# Editing a minibinder against an E. coli DUF943 family protein

The starting design was a mostly helical, 92-residue minibinder that laid one short strand against a strand of its target, a DUF943 family protein from Escherichia coli.

Target sequence: MRPVQILYTYSDAGNSVFLVVDHLPWTDSDKINWYLKHQNEIKNQHPLPEGSWHTWYVIDIGNGFTDYKKYIEGPYEDLYCFPTIKSNDNCIVKNYLMVINE

Starting design: MSLLKKLYKIIFIPPKSKKEAIKILKKLLKKLDKVADKEDDDEAQKVYQKIFAYLQFYMGDEFQALMNKAKDNPKKELKVMKKSIKKVLKKL

Predicted starting complex, target first:
């Protein structure tokens, strides 16, 4: 089984981190085990400002980044658009694989 | 929010199908009825927080607006959570 690759990371001023990944393990247990094994490495690379609550969004890359103006498969609320990507193709479908609140 | 008194580490994995989502939400609705009068209990707090995660996922800002109208009133917050679970179940 090939390792998970984190393709893109974004922090929205310190309360949330978005991780765009190429895949996660198939079962819920294996997803949780992946996070537990790698959480310290992820947190060291993306330290959050001091606060009592943080949210991590792990998102499947799916069909890749798209332009919100060209998105017709559903409502605009399906998309998250990263302000740090300097291209019109800066949005992905919010296909959350897991969300961690801590 | 007056209903959530403790914040626990929660790992949320969205349901993979409508059938799975329906099963989980029906179970959470039953658990909500069992813990509705035990707001300080650790188990009740975990149930409320898990329901919050599912409703935030399915309803987004609509759920937040409803909870904000009910803030400072645990009875109203519980009613909002229960009605919202039923609303999501109707849509699935």
């Amino acid at each position: 089984m090939r390792p998970v690759q984190i393709l893109y990371t974004y922090s929205d001023a310190g309360n949330s981190v978005f991780l765009v990944v190429d895949h996660l393990p198939w079962t819920d247990s294996d997803k949780i085990n992946w996070y537990l094994k790698h959480q310290n490495e992820i947190k060291n690379q993306h330290p959050l400002p001091e606060g009592s609550w943080h949210t991590w969004y792990v998102i499947d890359i799916g069909n890749g980044f798209t332009d919100y103006k060209k998105y017709i498969e559903g409502p605009y609320e399906d998309l998250y658009c990263f302000p740090t990507i300097k291209s019109n193709d800066n949005c992905i479908v919010k296909n959350y694989l897991m969300v961690i609140n801590e | 929010m007056s209903l959530l008194k403790k914040l626990y580490k929660i790992i949320f994995i969205p349901p993979k199908s409508k059938k799975e989502a329906i099963k989980i939400l029906k179970k959470l609705l039953k658990k909500l009825d069992k813990v509705a009068d035990k707001e300080d209990d650790d188990e009740a707090q975990k149930v409320y927080q898990k329901i919050f995660a599912y409703l935030q996922f399915y309803m987004g800002d609509e759920f937040q607006a409803l909870m904000n109208k009910a803030k400072d009133n645990p009875k109203k917050e519980l009613k909002v959570m229960k009605k919202s679970i039923k609303k999501v179940l109707k849509k699935l």

Binder Ile10 and Phe12 made backbone hydrogen bonds to target Asn101 and Val99. Binder Ile11 and Ile13 reached the target helix around Ile32, while binder Leu7 and Pro14 rested on target Trp53 and Tyr96, respectively. All structures and outcomes here were computed, not measured in an assay.

## The binder strand and its flanks

The first variant was I11W+F12M+K16R. Binder Ile11 had packed against target Ile32 and Ile100, Phe12 against target Val99, and Lys16 had formed a salt bridge with target Asp28. The combination was predicted to be deleterious, and no reliable pose emerged. Tryptophan may have been too bulky for position 11, but the edits could not be separated.

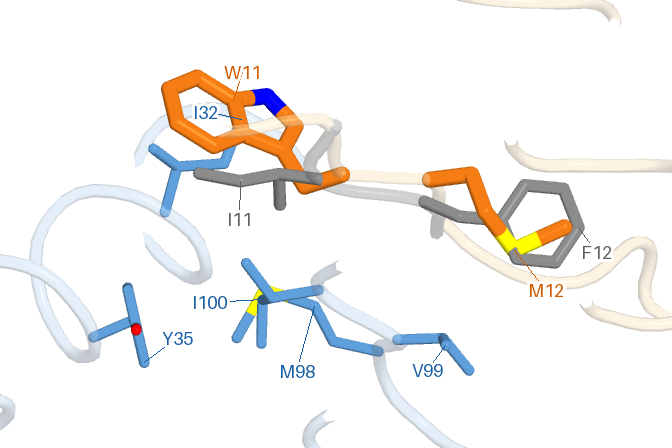
I11W and F12M near target Ile32, Val99 and Ile100, with old side chains gray, new ones orange and target residues blue. Only one of the repeated predictions is pictured each time, with dashes for its possible hydrogen bonds; the description keeps to bonds found in a majority of the models.

L7F changed the first-helix leucine that lay against target Trp53. It was predicted to be neutral. Phenylalanine kept that contact, suggesting that either hydrophobic side chain could cover the indole ring.

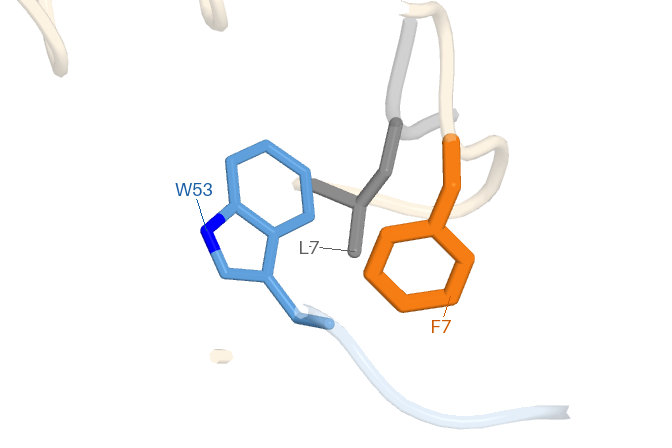
L7F beside target Trp53.

L7A+I13E altered the same leucine along with binder Ile13, which had touched target Asp28, Lys31 and Ile32. This was predicted to weaken binding greatly, and the model could not place the binder with confidence. Alanine offers little surface to pack, and glutamate might have been repelled by target Asp28, so either could have been responsible.

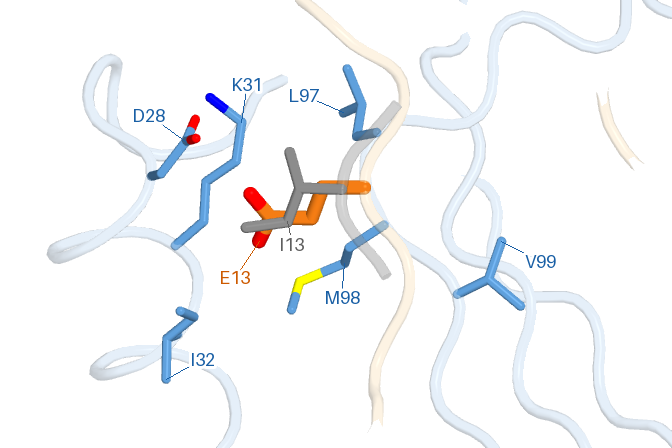
I13E overlaid on the earlier design's pose, near target Asp28, Lys31 and Ile32.

I11M+I13Q replaced both binder isoleucines that touched target Ile32. The pair was predicted to destabilize the complex severely, again leaving the pose uncertain. Trading branched hydrocarbon for a flexible chain and a polar amide probably loosened this nonpolar patch.

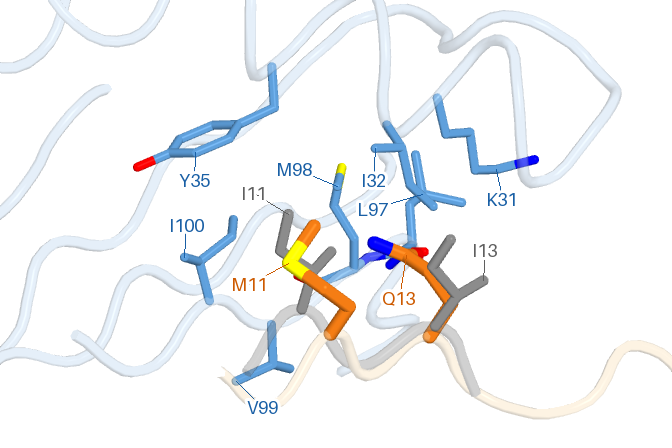
I11M and I13Q overlaid on the earlier design's pose, near target Lys31, Ile32 and Ile100.

L7W+K9L changed the leucine on target Trp53 and the loop residue Lys9. That lysine had hydrogen-bonded to target Gln39 and paired with Glu102, but sat near the target's similarly charged Lys43. Predicted binding was essentially unchanged. Binder Trp7 stayed on target Trp53, and Leu9 only packed against target Glu102. Losing the polar bonds may have offset any relief from repulsion.

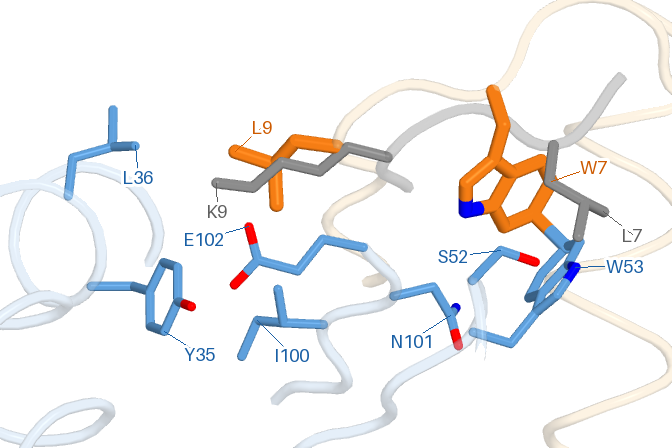
L7W and K9L near target Trp53, Leu36 and Glu102.

## Around the target's Val99 and Asn101

In Y8K+Q56K, binder Tyr8 had only grazed target Trp53 and Asn101, and third-helix Gln56 had made no lasting contact. The variant was predicted to be beneficial and became the best design so far. Lys8 now also brushed target Glu102, while Lys56 lightly touched target Thr55 and Asn101. Positive charge near the glutamate may have helped, though such faint contacts explained little.

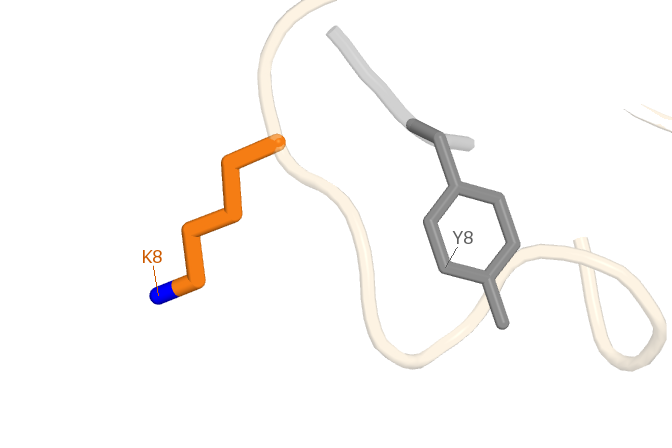
Y8K, with no target residue close enough to draw.

F12M+I24N combined an edit at the strand residue lying on target Val99 with one in the second helix, clear of the target. Its predicted effect was neutral, and it was not kept. Binder Met12 lost the side-chain packing but retained the backbone hydrogen bond, which probably mattered more. This also made F12M a less likely culprit in the first variant.

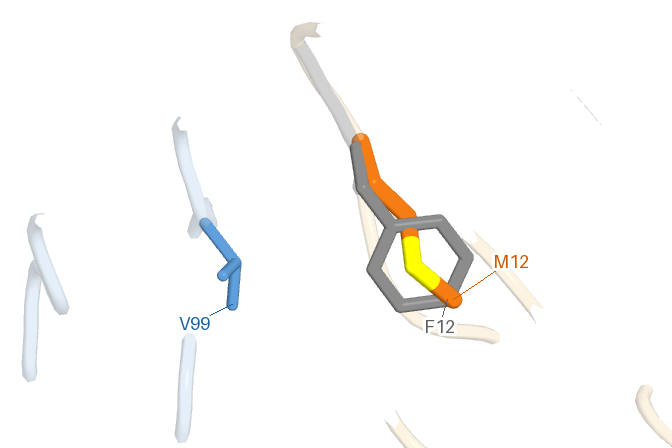
F12M beside target Val99.

I13M+F57L edited the isoleucine on target Asp28, Lys31 and Ile32, and a third-helix phenylalanine on target Tyr96 and Val99. The complex was predicted to be about as stable as before, so neither edit was retained. Met13 kept the old contacts and added target Met98, while Leu57 touched only Tyr96. Unlike glutamate or glutamine, methionine kept position 13 nonpolar, which may explain why it was tolerated.

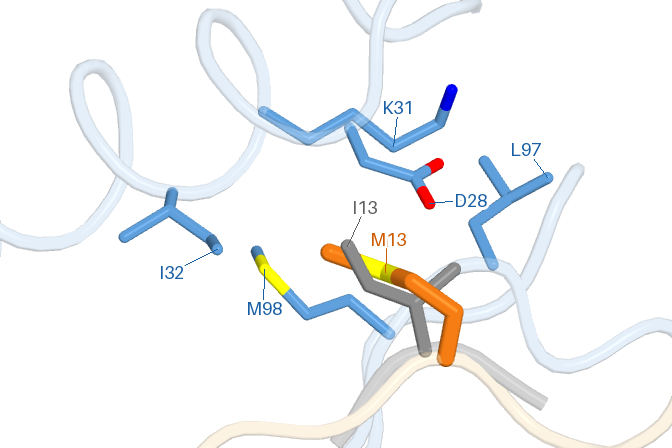
I13M near target Asp28, Lys31, Ile32 and Met98.

F12Y+K56R changed the ring on target Val99 and the lysine skimming target Thr55 and Asn101. It was predicted to weaken binding and was dropped. Binder Tyr12 preserved the old contacts, and Arg56 even formed a hydrogen bond to target Asn101. The contacts therefore did not explain the loss or show which edit caused it.

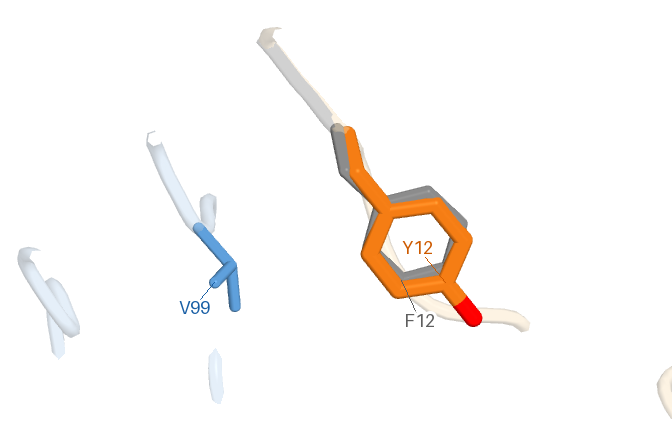
F12Y beside target Val99.

## The third helix and the loop before the strand

Q45L replaced a third-helix glutamine that had no persistent target contact. This single edit was predicted to strengthen binding and joined the best design so far. Leu45 made no lasting contact either, so the benefit was presumably indirect, perhaps through a steadier helix.

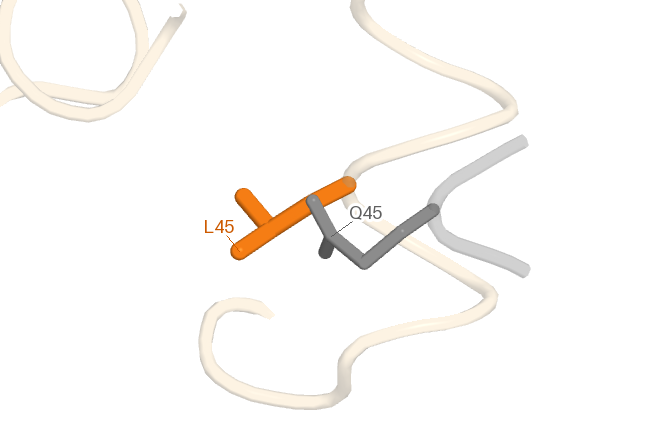
Q45L, with no target residue within drawing range.

L7F+F52A revisited the leucine on target Trp53 and changed binder Phe52, which had packed against target Asn101. The variant was predicted to be neutral and was set aside. Phe7 and Ala52 both touched target Trp53, and binder Ile10 gained packing on Asn101, possibly compensating for the missing ring.

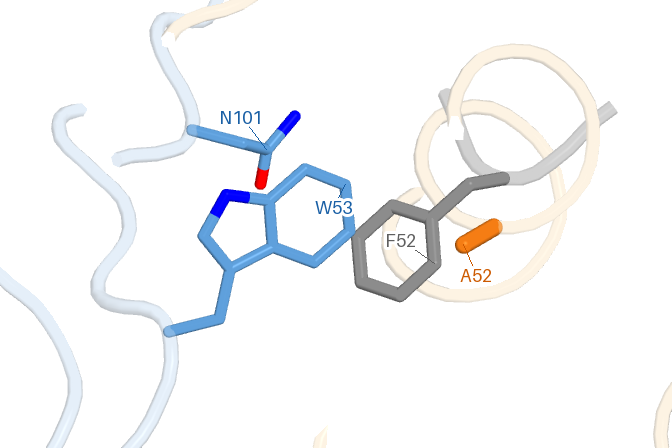
F52A near target Trp53 and Asn101.

M1Q+K9Q changed the binder's first residue, which had no steady contact, and the lysine among target Gln39, Lys43 and Glu102. The pair was predicted to stabilize the complex and was carried forward. Gln9 hydrogen-bonded to both Gln39 and Glu102 without placing a positive charge beside Lys43. Leucine had removed that charge too, but could not form those bonds. This made K9Q the likelier contributor, although it was not tested alone.

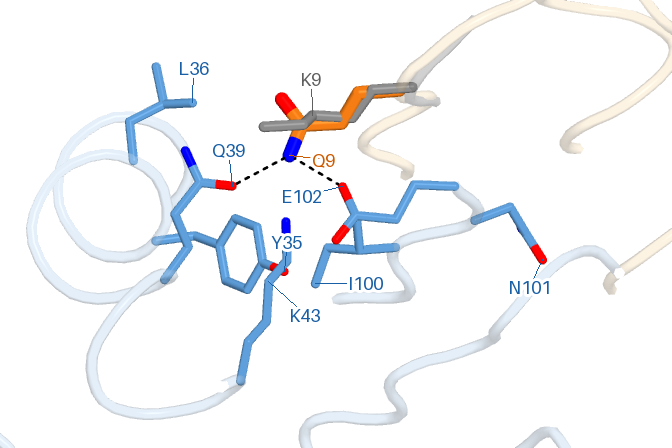
K9Q among target Gln39, Lys43 and Glu102.

In K6R+I10V+A53G, only binder Ile10 had engaged the target consistently, packing on Trp53 and bonding to the Asn101 backbone. Binder Lys6 and Ala53 sat in the first and third helices. The trio was predicted to be beneficial and became the best design so far. Val10 kept the backbone bond but no longer packed on target Trp53, which gained a contact from binder Gln64. Smaller side chains may have let the helices settle differently, but no single edit could be credited.

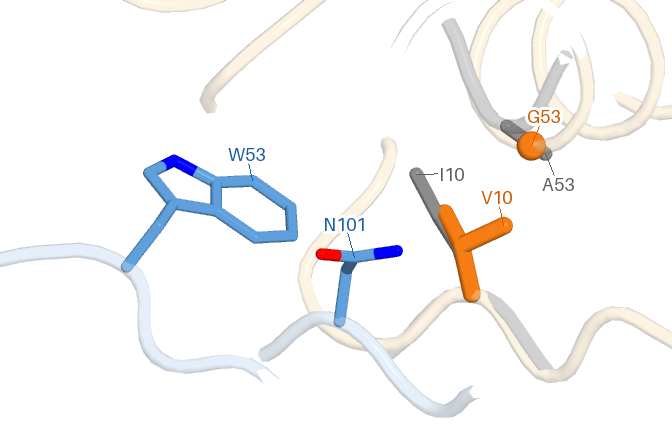
I10V and A53G near target Trp53 and Asn101.

## Positions outside the contact surface

L66E put a charge in place of a fourth-helix leucine with no regular target contact. It was predicted to be neutral. The glutamate did not engage the target either.

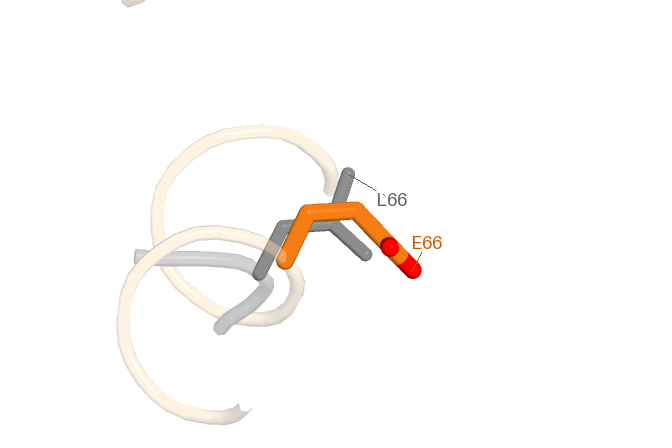
L66E, with no target residue near enough to show.

I24N+E39I+N68D changed binder positions in the second helix, a loop and the fourth helix, none in sustained contact with the target. Predicted binding stayed about level, and the new side chains likewise found no partners there.

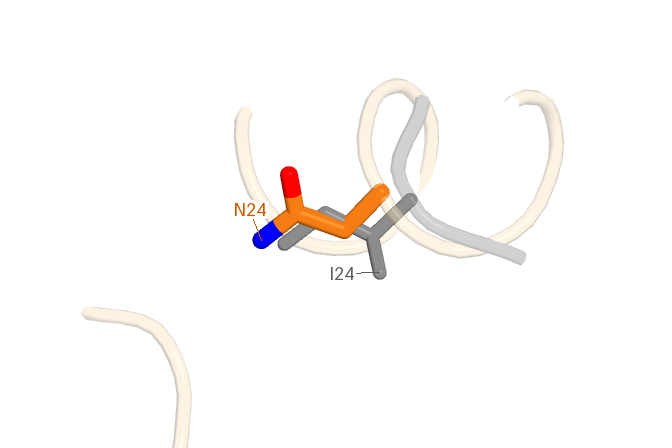
I24N, with no target residue close enough to draw.

D41S+K71D edited two binder loop residues that also lacked stable contacts. This too was predicted to be neutral, probably because both remained outside the interface. None of these three variants was kept.

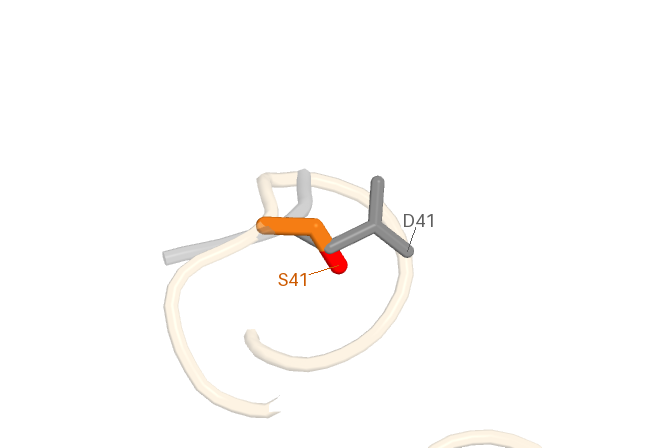
D41S, with no target residue within drawing range.

## The whole interface

The best design overall carried M1Q+K6R+Y8K+K9Q+I10V+Q45L+A53G+Q56K. It was predicted to bind far more strongly than the starting design, with a confidently modelled interface.

Final design: QSLLKRLKQVIFIPPKSKKEAIKILKKLLKKLDKVADKEDDDEALKVYQKIFGYLKFYMGDEFQALMNKAKDNPKKELKVMKKSIKKVLKKL

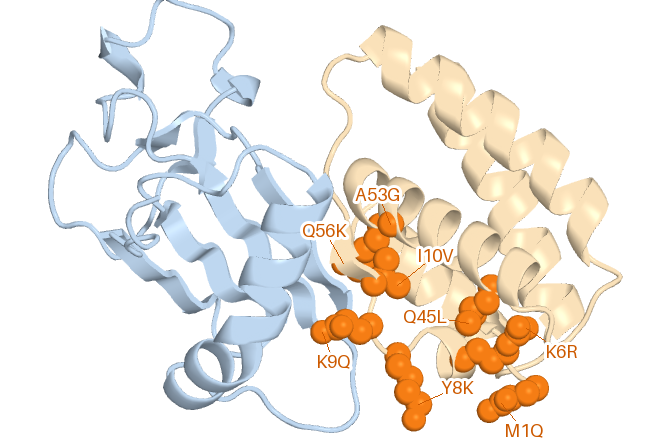
The final complex, with the target pale blue, the binder pale orange and side chains that differ from the start as orange spheres.

The predictions favored a short binder strand whose positions 10 and 12 bonded to the backbone of target Asn101 and Val99. Beside it, they favored isoleucine at 11, against target Ile32, Tyr35, Leu36 and Ile100, and a nonpolar residue at 13. At 9, they favored an uncharged hydrogen bonder that could reach target Gln39 and Glu102.

Target Trp53 accepted leucine or an aromatic residue at binder position 7, while binder Pro14 and Phe57 covered target Tyr96. Binder Lys56 ended up hydrogen-bonded to target Thr55, and Leu45 was favored without a direct contact.

The predictions argued against replacing Ile11, putting a polar or acidic residue at 13, or pairing Tyr12 with Arg56, though each warning came from combined edits.